Client: The target is small ribosomal subunit protein uS8 from Ruegeria pomeroyi: MNDPIGDMLTRIRNAQLRGKSTVSTPGSKLRAWVLDVLADEGYIRGYEKSTDVNGHPTLNIELKYYEGEPVIRELKRVSKPGRRVYMGVKDIPSVRQGLGVSIVSTPKGVMSDANARSNNVGGEVLCTVF

The starting nanobody, numbered sequentially along its chain, is: QVQLVESGGGVVQAGGSLRLSCAASGSTSGILWMAWYRQAPGNVRRLVAAIVAASGFTNYEDSVRGRFTISRDNAENTVSLQMNSLKPEDTAIYYCNVLGEDQLSFDDGTSWGQGTQVTVSS

Modelled complex:
Amino acid sequence: MNDPIGDMLTRIRNAQLRGKSTVSTPGSKLRAWVLDVLADEGYIRGYEKSTDVNGHPTLNIELKYYEGEPVIRELKRVSKPGRRVYMGVKDIPSVRQGLGVSIVSTPKGVMSDANARSNNVGGEVLCTVF
Amino acid sequence: QVQLVESGGGVVQAGGSLRLSCAASGSTSGILWMAWYRQAPGNVRRLVAAIVAASGFTNYEDSVRGRFTISRDNAENTVSLQMNSLKPEDTAIYYCNVLGEDQLSFDDGTSWGQGTQVTVSS
């Protein structure tokens, strides 16, 4: 798997199209940190760590809907293994004029664009969500 | 399991220059960020500069931007901080650190070295 974050985002999108309440993804620290930001920003209900039948770590993501519609309206991969995207704190764009979120990997942690600005750090823009 | 050795500190007049160096040894595979922090007496340790090991992308604290330059040598797993136009406010113990792919931040379970003292006299 060449893009674990991209794979996770695709699984979330596909599960939402099918109206599922949960979706599984392979577990990793980076995946969990992205999910922490999504949960903190209210885009998912949360997630649980588990193990699949082969003993591999798994994250079970609890998807969030409002009146039958997914809370996540857009979920876009930005930085990819073959084309990394780094932005200084002043260059990180606001998503939908602050109504959405960029998720950024910084030397101070994986965080929202708002938190990156408060901490005055830039980094790798992993994805955006609205 | 990563050993960090800071060097290059000293006493210098305001307006002067120093070059700090940090050698990282041990289990250094998977390094994402290399960084310098500083801690003045009675204050918390603060990020001064950071560099992405693979790409060379940098972050600087606003007060040092344009005066300090972080650089790295991928072959030696070393990071340097060139400090120009030094001011008394730059007086602190300077620490280096590295952040691996499995760490959230530099404070996430990372041991700090003894650092190197930089003293800028007026």

Consultant: All structures and binding effects discussed here are computed predictions, not laboratory measurements.

Client: The first step is F57I/N59I/S105K. What happens?

Consultant: In CDR2, F57 rests against target Y86, M87, G88 and G122, and N59 hydrogen-bonds to the backbone of G122. In CDR3, S105 touches target K108. The variant is expected to be a far weaker binder, with no reliable placement. Losing the ring and the hydrogen bond may both contribute.

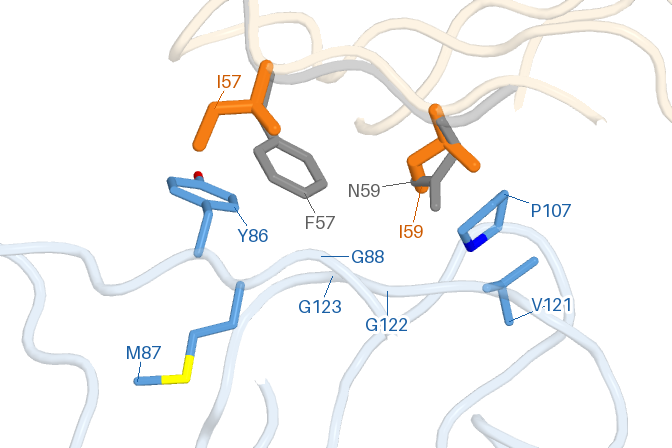
F57I/N59I overlaid on the earlier pose, with old side chains gray, new ones orange, and target residues including Y86 and G122 blue. These views use one predicted model apiece and draw its polar contacts as dashes; the text goes by what most predictions agree on, which may be fewer bonds.

Client: What about V52I/Q103D/L104D?

Consultant: V52 in CDR2 touches target Y86. In CDR3, Q103 grazes the target's helical W33, while L104 meets target W33, G109 and V110. The combination is computed to be unfavorable, and its position is uncertain. Charge may suit the leucine's greasy surroundings poorly.

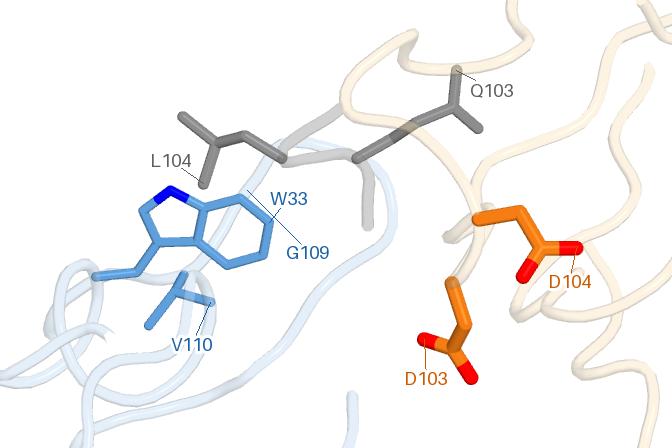
Q103D/L104D overlaid on the earlier pose beside target W33, G109 and V110.

Client: And S55G/F57N/L99Q?

Consultant: S55 in CDR2 shares target Y86 with binder F57, and L99 in CDR3 brushes target P107. A much weaker binder is expected. No dependable pose emerges, but a small polar asparagine probably cannot replace the ring's broad surface.

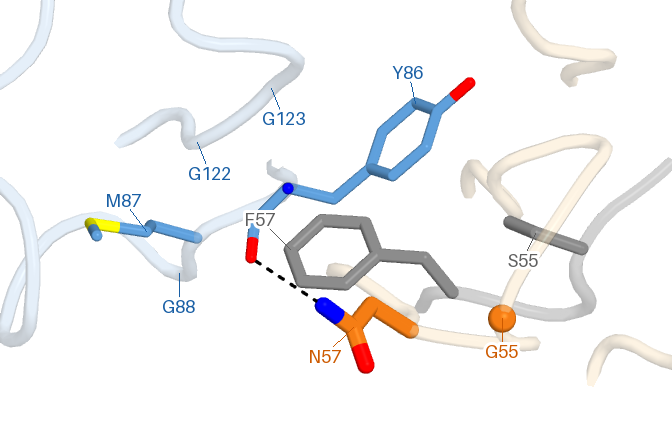
S55G/F57N near target Y86, M87, G88 and G122.

Client: How does W33L fare?

Consultant: The binder's W33, in CDR1, lies against target T106, P107 and G123. Leucine is computed to be unfavorable. Its contacts are unresolved, though it may be too small to span this patch.

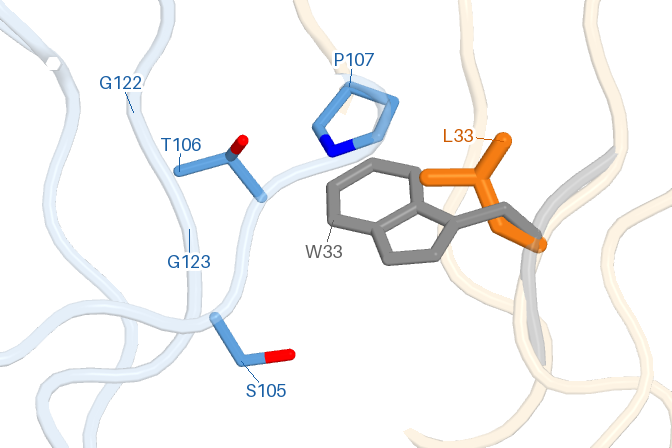
W33L overlaid on the earlier pose near target T106, P107 and G123.

Client: What does S55D/F57L/F106Y do?

Consultant: Binder S55 and F57 both meet target Y86, and F106 in CDR3 touches target P107. This is expected to be a weaker binder. With the changes combined and no trustworthy placement, the cause stays open.

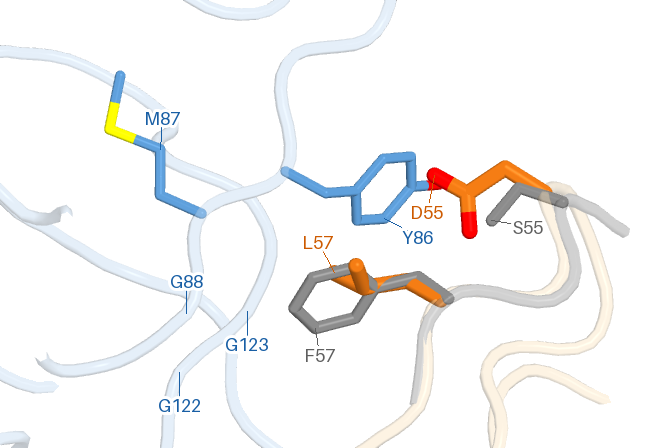
S55D/F57L overlaid on the earlier pose around target Y86, M87 and G122.

Client: And S105G?

Consultant: The binder's S105 sits against target K108. Removing its side chain is computed to be unfavorable and leaves the pose uncertain. Glycine might sacrifice that contact or loosen CDR3.

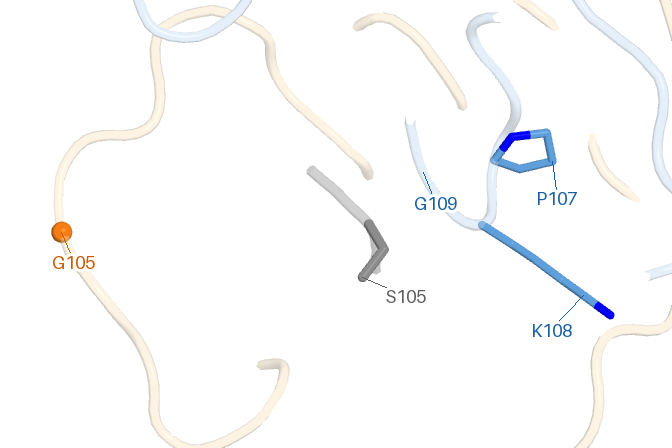
S105G overlaid on the earlier pose beside target P107, K108 and G109.

Client: What about V52I alone?

Consultant: The valine touches target Y86, and with isoleucine a weaker binder is expected. The new geometry is unclear, but there may be little room for another carbon beside the tyrosine.

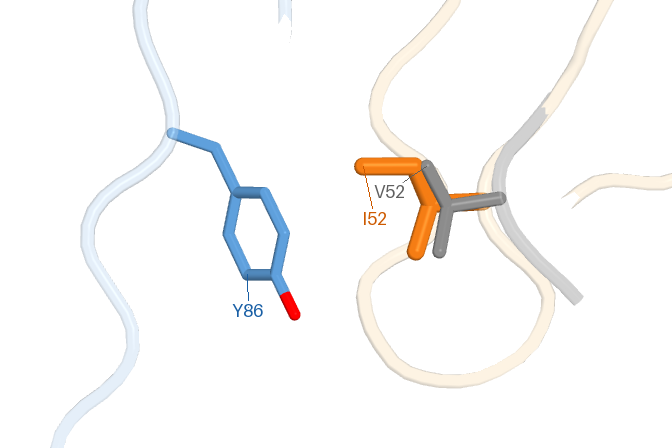
V52I beside target Y86.

Client: What happens with F57G?

Consultant: This removes the ring covering target Y86, M87, G88 and G122. It is computed to be strongly unfavorable, with no convincing placement. Because the change comes alone, it shows that F57 itself matters, probably by giving the tyrosine and glycines a flat surface to lie against.

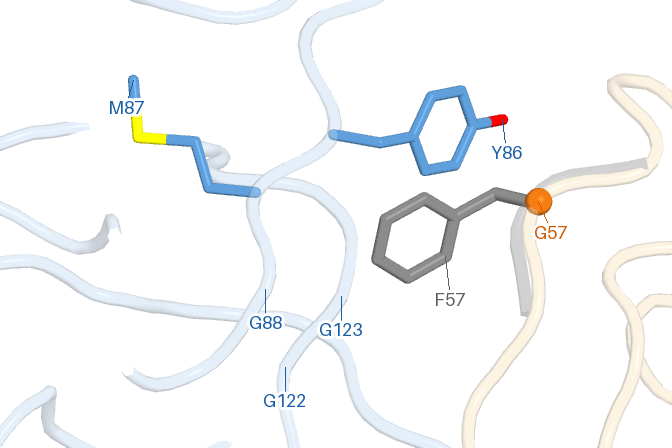
F57G overlaid on the earlier pose near target Y86, M87, G88 and G122.

Client: How does S55A compare?

Consultant: This serine also rests on target Y86. Against the starting sequence, still the best design so far, alanine is computed to be favorable and is carried forward. It keeps that contact while the pose shifts. Binder W33 gains packing and a hydrogen bond with target S105, binder N59 reaches target P107, and binder L104 leaves target W33. A methyl group plausibly suits the tyrosine ring better than a hydroxyl does.

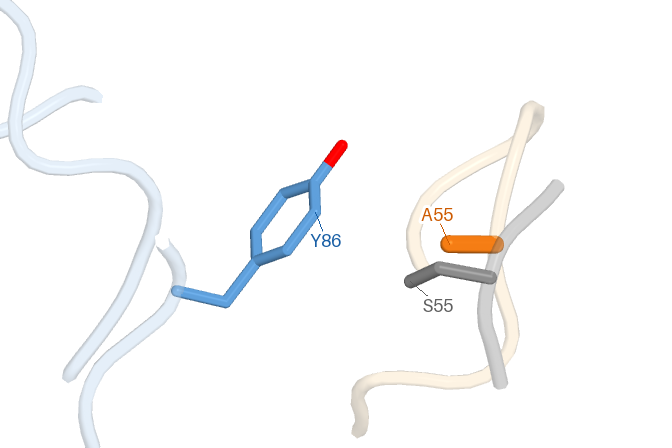
S55A beside target Y86.

Client: On that background, what does F57P/L99Y/E101D do?

Consultant: Binder F57 now reaches target G123 as well as its earlier partners. In CDR3, L99 lies against target W33, and E101 against target S28 and L30. The variant is expected to be a weaker binder than the best design so far. Proline keeps only the Y86 contact, whereas Y99 still meets target W33 and D101 hydrogen-bonds to S28 and the L30 backbone. The missing ring is the likeliest cost, although this step does not isolate it.

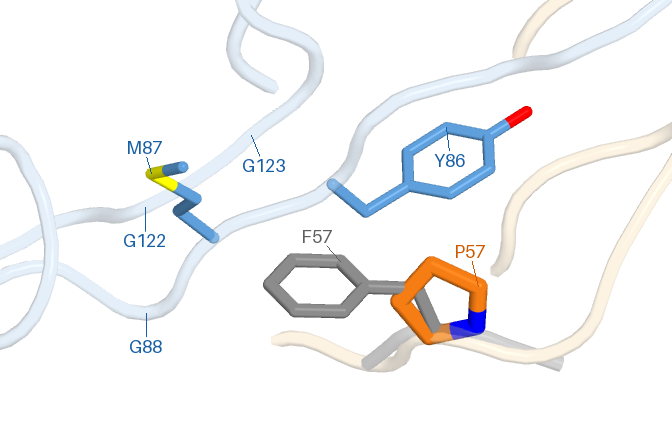
F57P near target Y86, M87, G88, G122 and G123.

Client: And G100S/Q103S/D107G?

Consultant: All three are in CDR3. G100 lightly touches target K29 and W33, Q103 rests on target S28, and D107 grazes K29. Together the changes are computed to be favorable, and all are kept. S100 stays at the fringe and S103 only brushes S28, but the backbone of G107 now hydrogen-bonds to K29. Glycine's flexibility may allow that bond, though no single change can claim the gain.

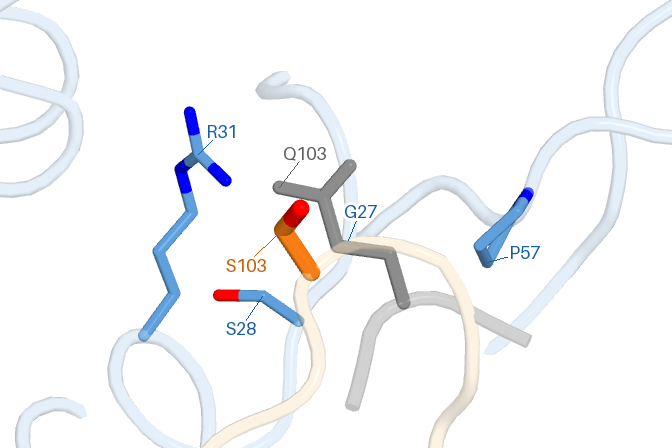
Q103S near target G27, S28, R31 and P57.

Client: What about L104N?

Consultant: At this point binder L104 only skims target P57. Asparagine is computed to be unfavorable. It makes glancing contact with target K29 and W33, while binder F106 leaves target G27, K49 and P57 for G109. Position 104 may therefore matter indirectly, by shaping the loop that places F106.

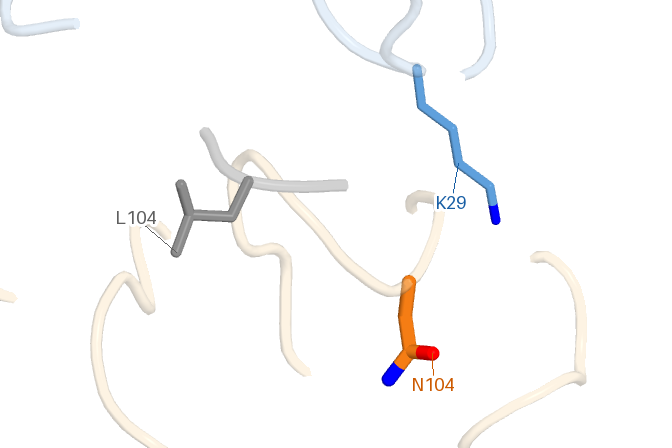
L104N near target K29, with the earlier binder overlaid on the new pose.

Client: How does V52A/A54D/L104Y fare?

Consultant: Binder V52 touches target Y86, A54 in CDR2 has no steady partner, and L104 skims target P57. A much stronger binder is expected, and this becomes the best design so far. D54 forms a salt bridge with target R84, A52 retains the Y86 contact, and Y104 still only grazes P57. Binder W33 also reaches Y86, and D102 in CDR3 gains packing and a backbone-to-backbone hydrogen bond with target K29. The charge pair and extra room around Y86 are plausible reasons, but their shares cannot be separated.

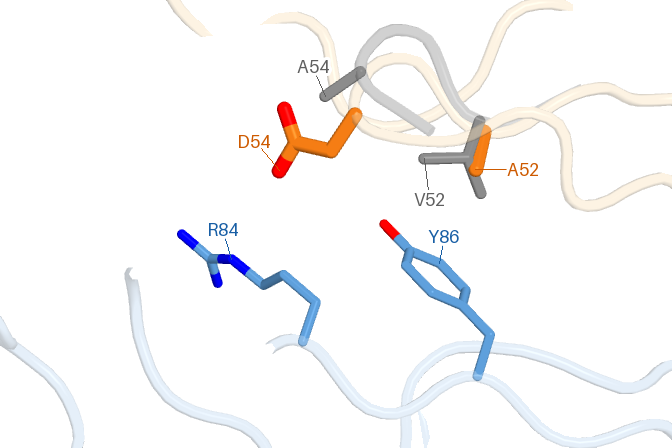
V52A/A54D beside target R84 and Y86.

Client: What does F57L/D102L/G107D do?

Consultant: Binder F57 covers target Y86, M87, G88 and G122. D102 holds target K29 through a salt bridge and the backbone bond, and the G107 backbone now hydrogen-bonds to target W33. The combination is computed to be strongly unfavorable. L57 keeps most of the patch, trading G88 for G123, but L102 and D107 make only faint contacts. Binder D54 loses its bridge to R84 and A55 leaves Y86. New contacts, including a backbone bond from binder S105 to K29, apparently cannot make up for the lost charge pairs.

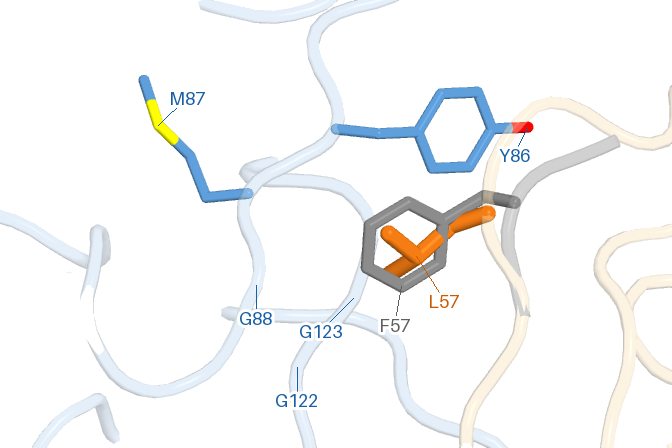
F57L near target Y86, M87, G88, G122 and G123.

Client: And E101M?

Consultant: Binder E101 hydrogen-bonds to the backbone of target L30 and lies against L30 and W33 in the target's helix. With methionine, a weaker binder is expected. Only the packing against L30 remains. Methionine has similar reach but no carboxylate, which suggests that the polar tip matters.

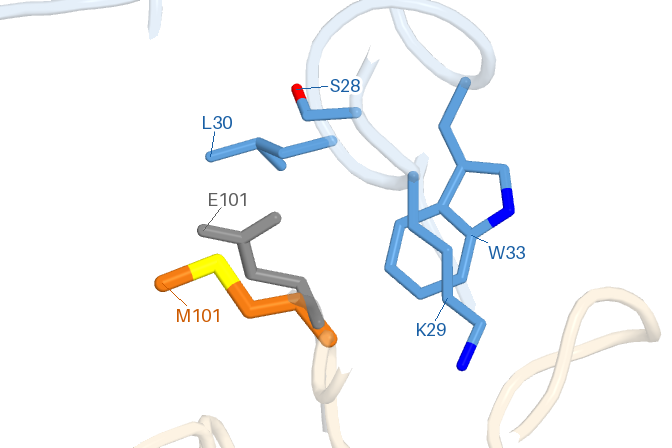
E101M beside target S28, K29, L30 and W33.

Client: What about A55S/S105L/D108F?

Consultant: Binder A55 rests on target Y86. In CDR3, S105 hydrogen-bonds to target K29 and D108 brushes target W33. This step is computed to be unfavorable. S55 still touches Y86, but L105 loses the hydrogen bond and F108 only grazes K29. Binder D54 comes near the like-charged target E124, and binder L47, F57 and E101 each lose a contact. The missing bond, the repulsion and the return to serine could all contribute.

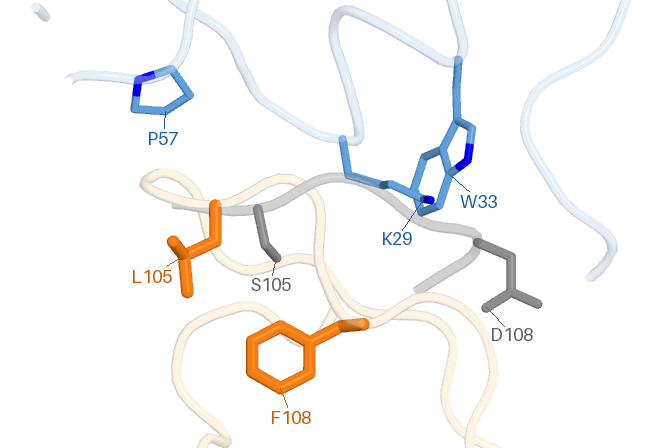
S105L/D108F near target K29, W33 and P57.

Client: Which design is best overall?

Consultant: The one carrying V52A/A54D/S55A/G100S/Q103S/L104Y/D107G, which has a confidently modelled interface and is expected to be a far stronger binder than the start: QVQLVESGGGVVQAGGSLRLSCAASGSTSGILWMAWYRQAPGNVRRLVAAIAADAGFTNYEDSVRGRFTISRDNAENTVSLQMNSLKPEDTAIYYCNVLSEDSYSFGDGTSWGQGTQVTVSS

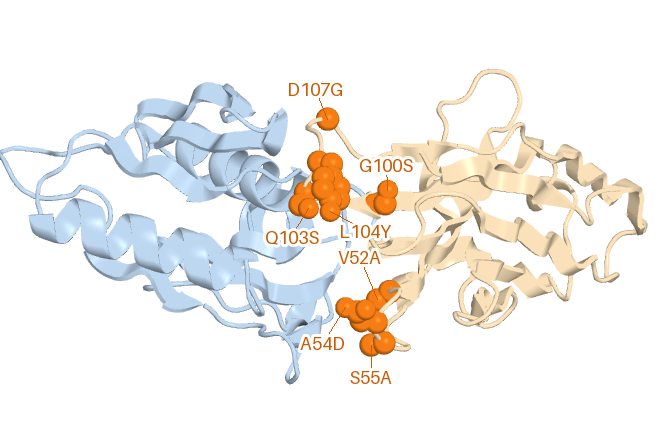
The final complex, with the target pale blue, the binder pale orange, and side chains that differ from the start as orange spheres.

Client: What does this target want from a binder?

Consultant: The predictions favor aromatic side chains at binder W33 and F57, covering the surface around target Y86, P107 and G122, with N59 bonding to the G122 backbone. Framework L47 and CDR2 A50 add nonpolar contact with P107. The favored design has small alanines at 52 and 55 beside Y86, and an acid at 54 facing target R84.

In CDR3, they favor acidic E101 and D102 and a small polar S105 against the target helix at K29 and L30. L99 and the backbone of G107 meet target W33, while the F106 ring lies among target A32, K49, P57 and L59.

The predictions argue against removing the rings at binder 33 or 57, enlarging 52 to isoleucine, or placing methionine at 101, asparagine at 104 or glycine at 105. Giving up the acid at 102 also looks risky, though that evidence comes only from a combined change.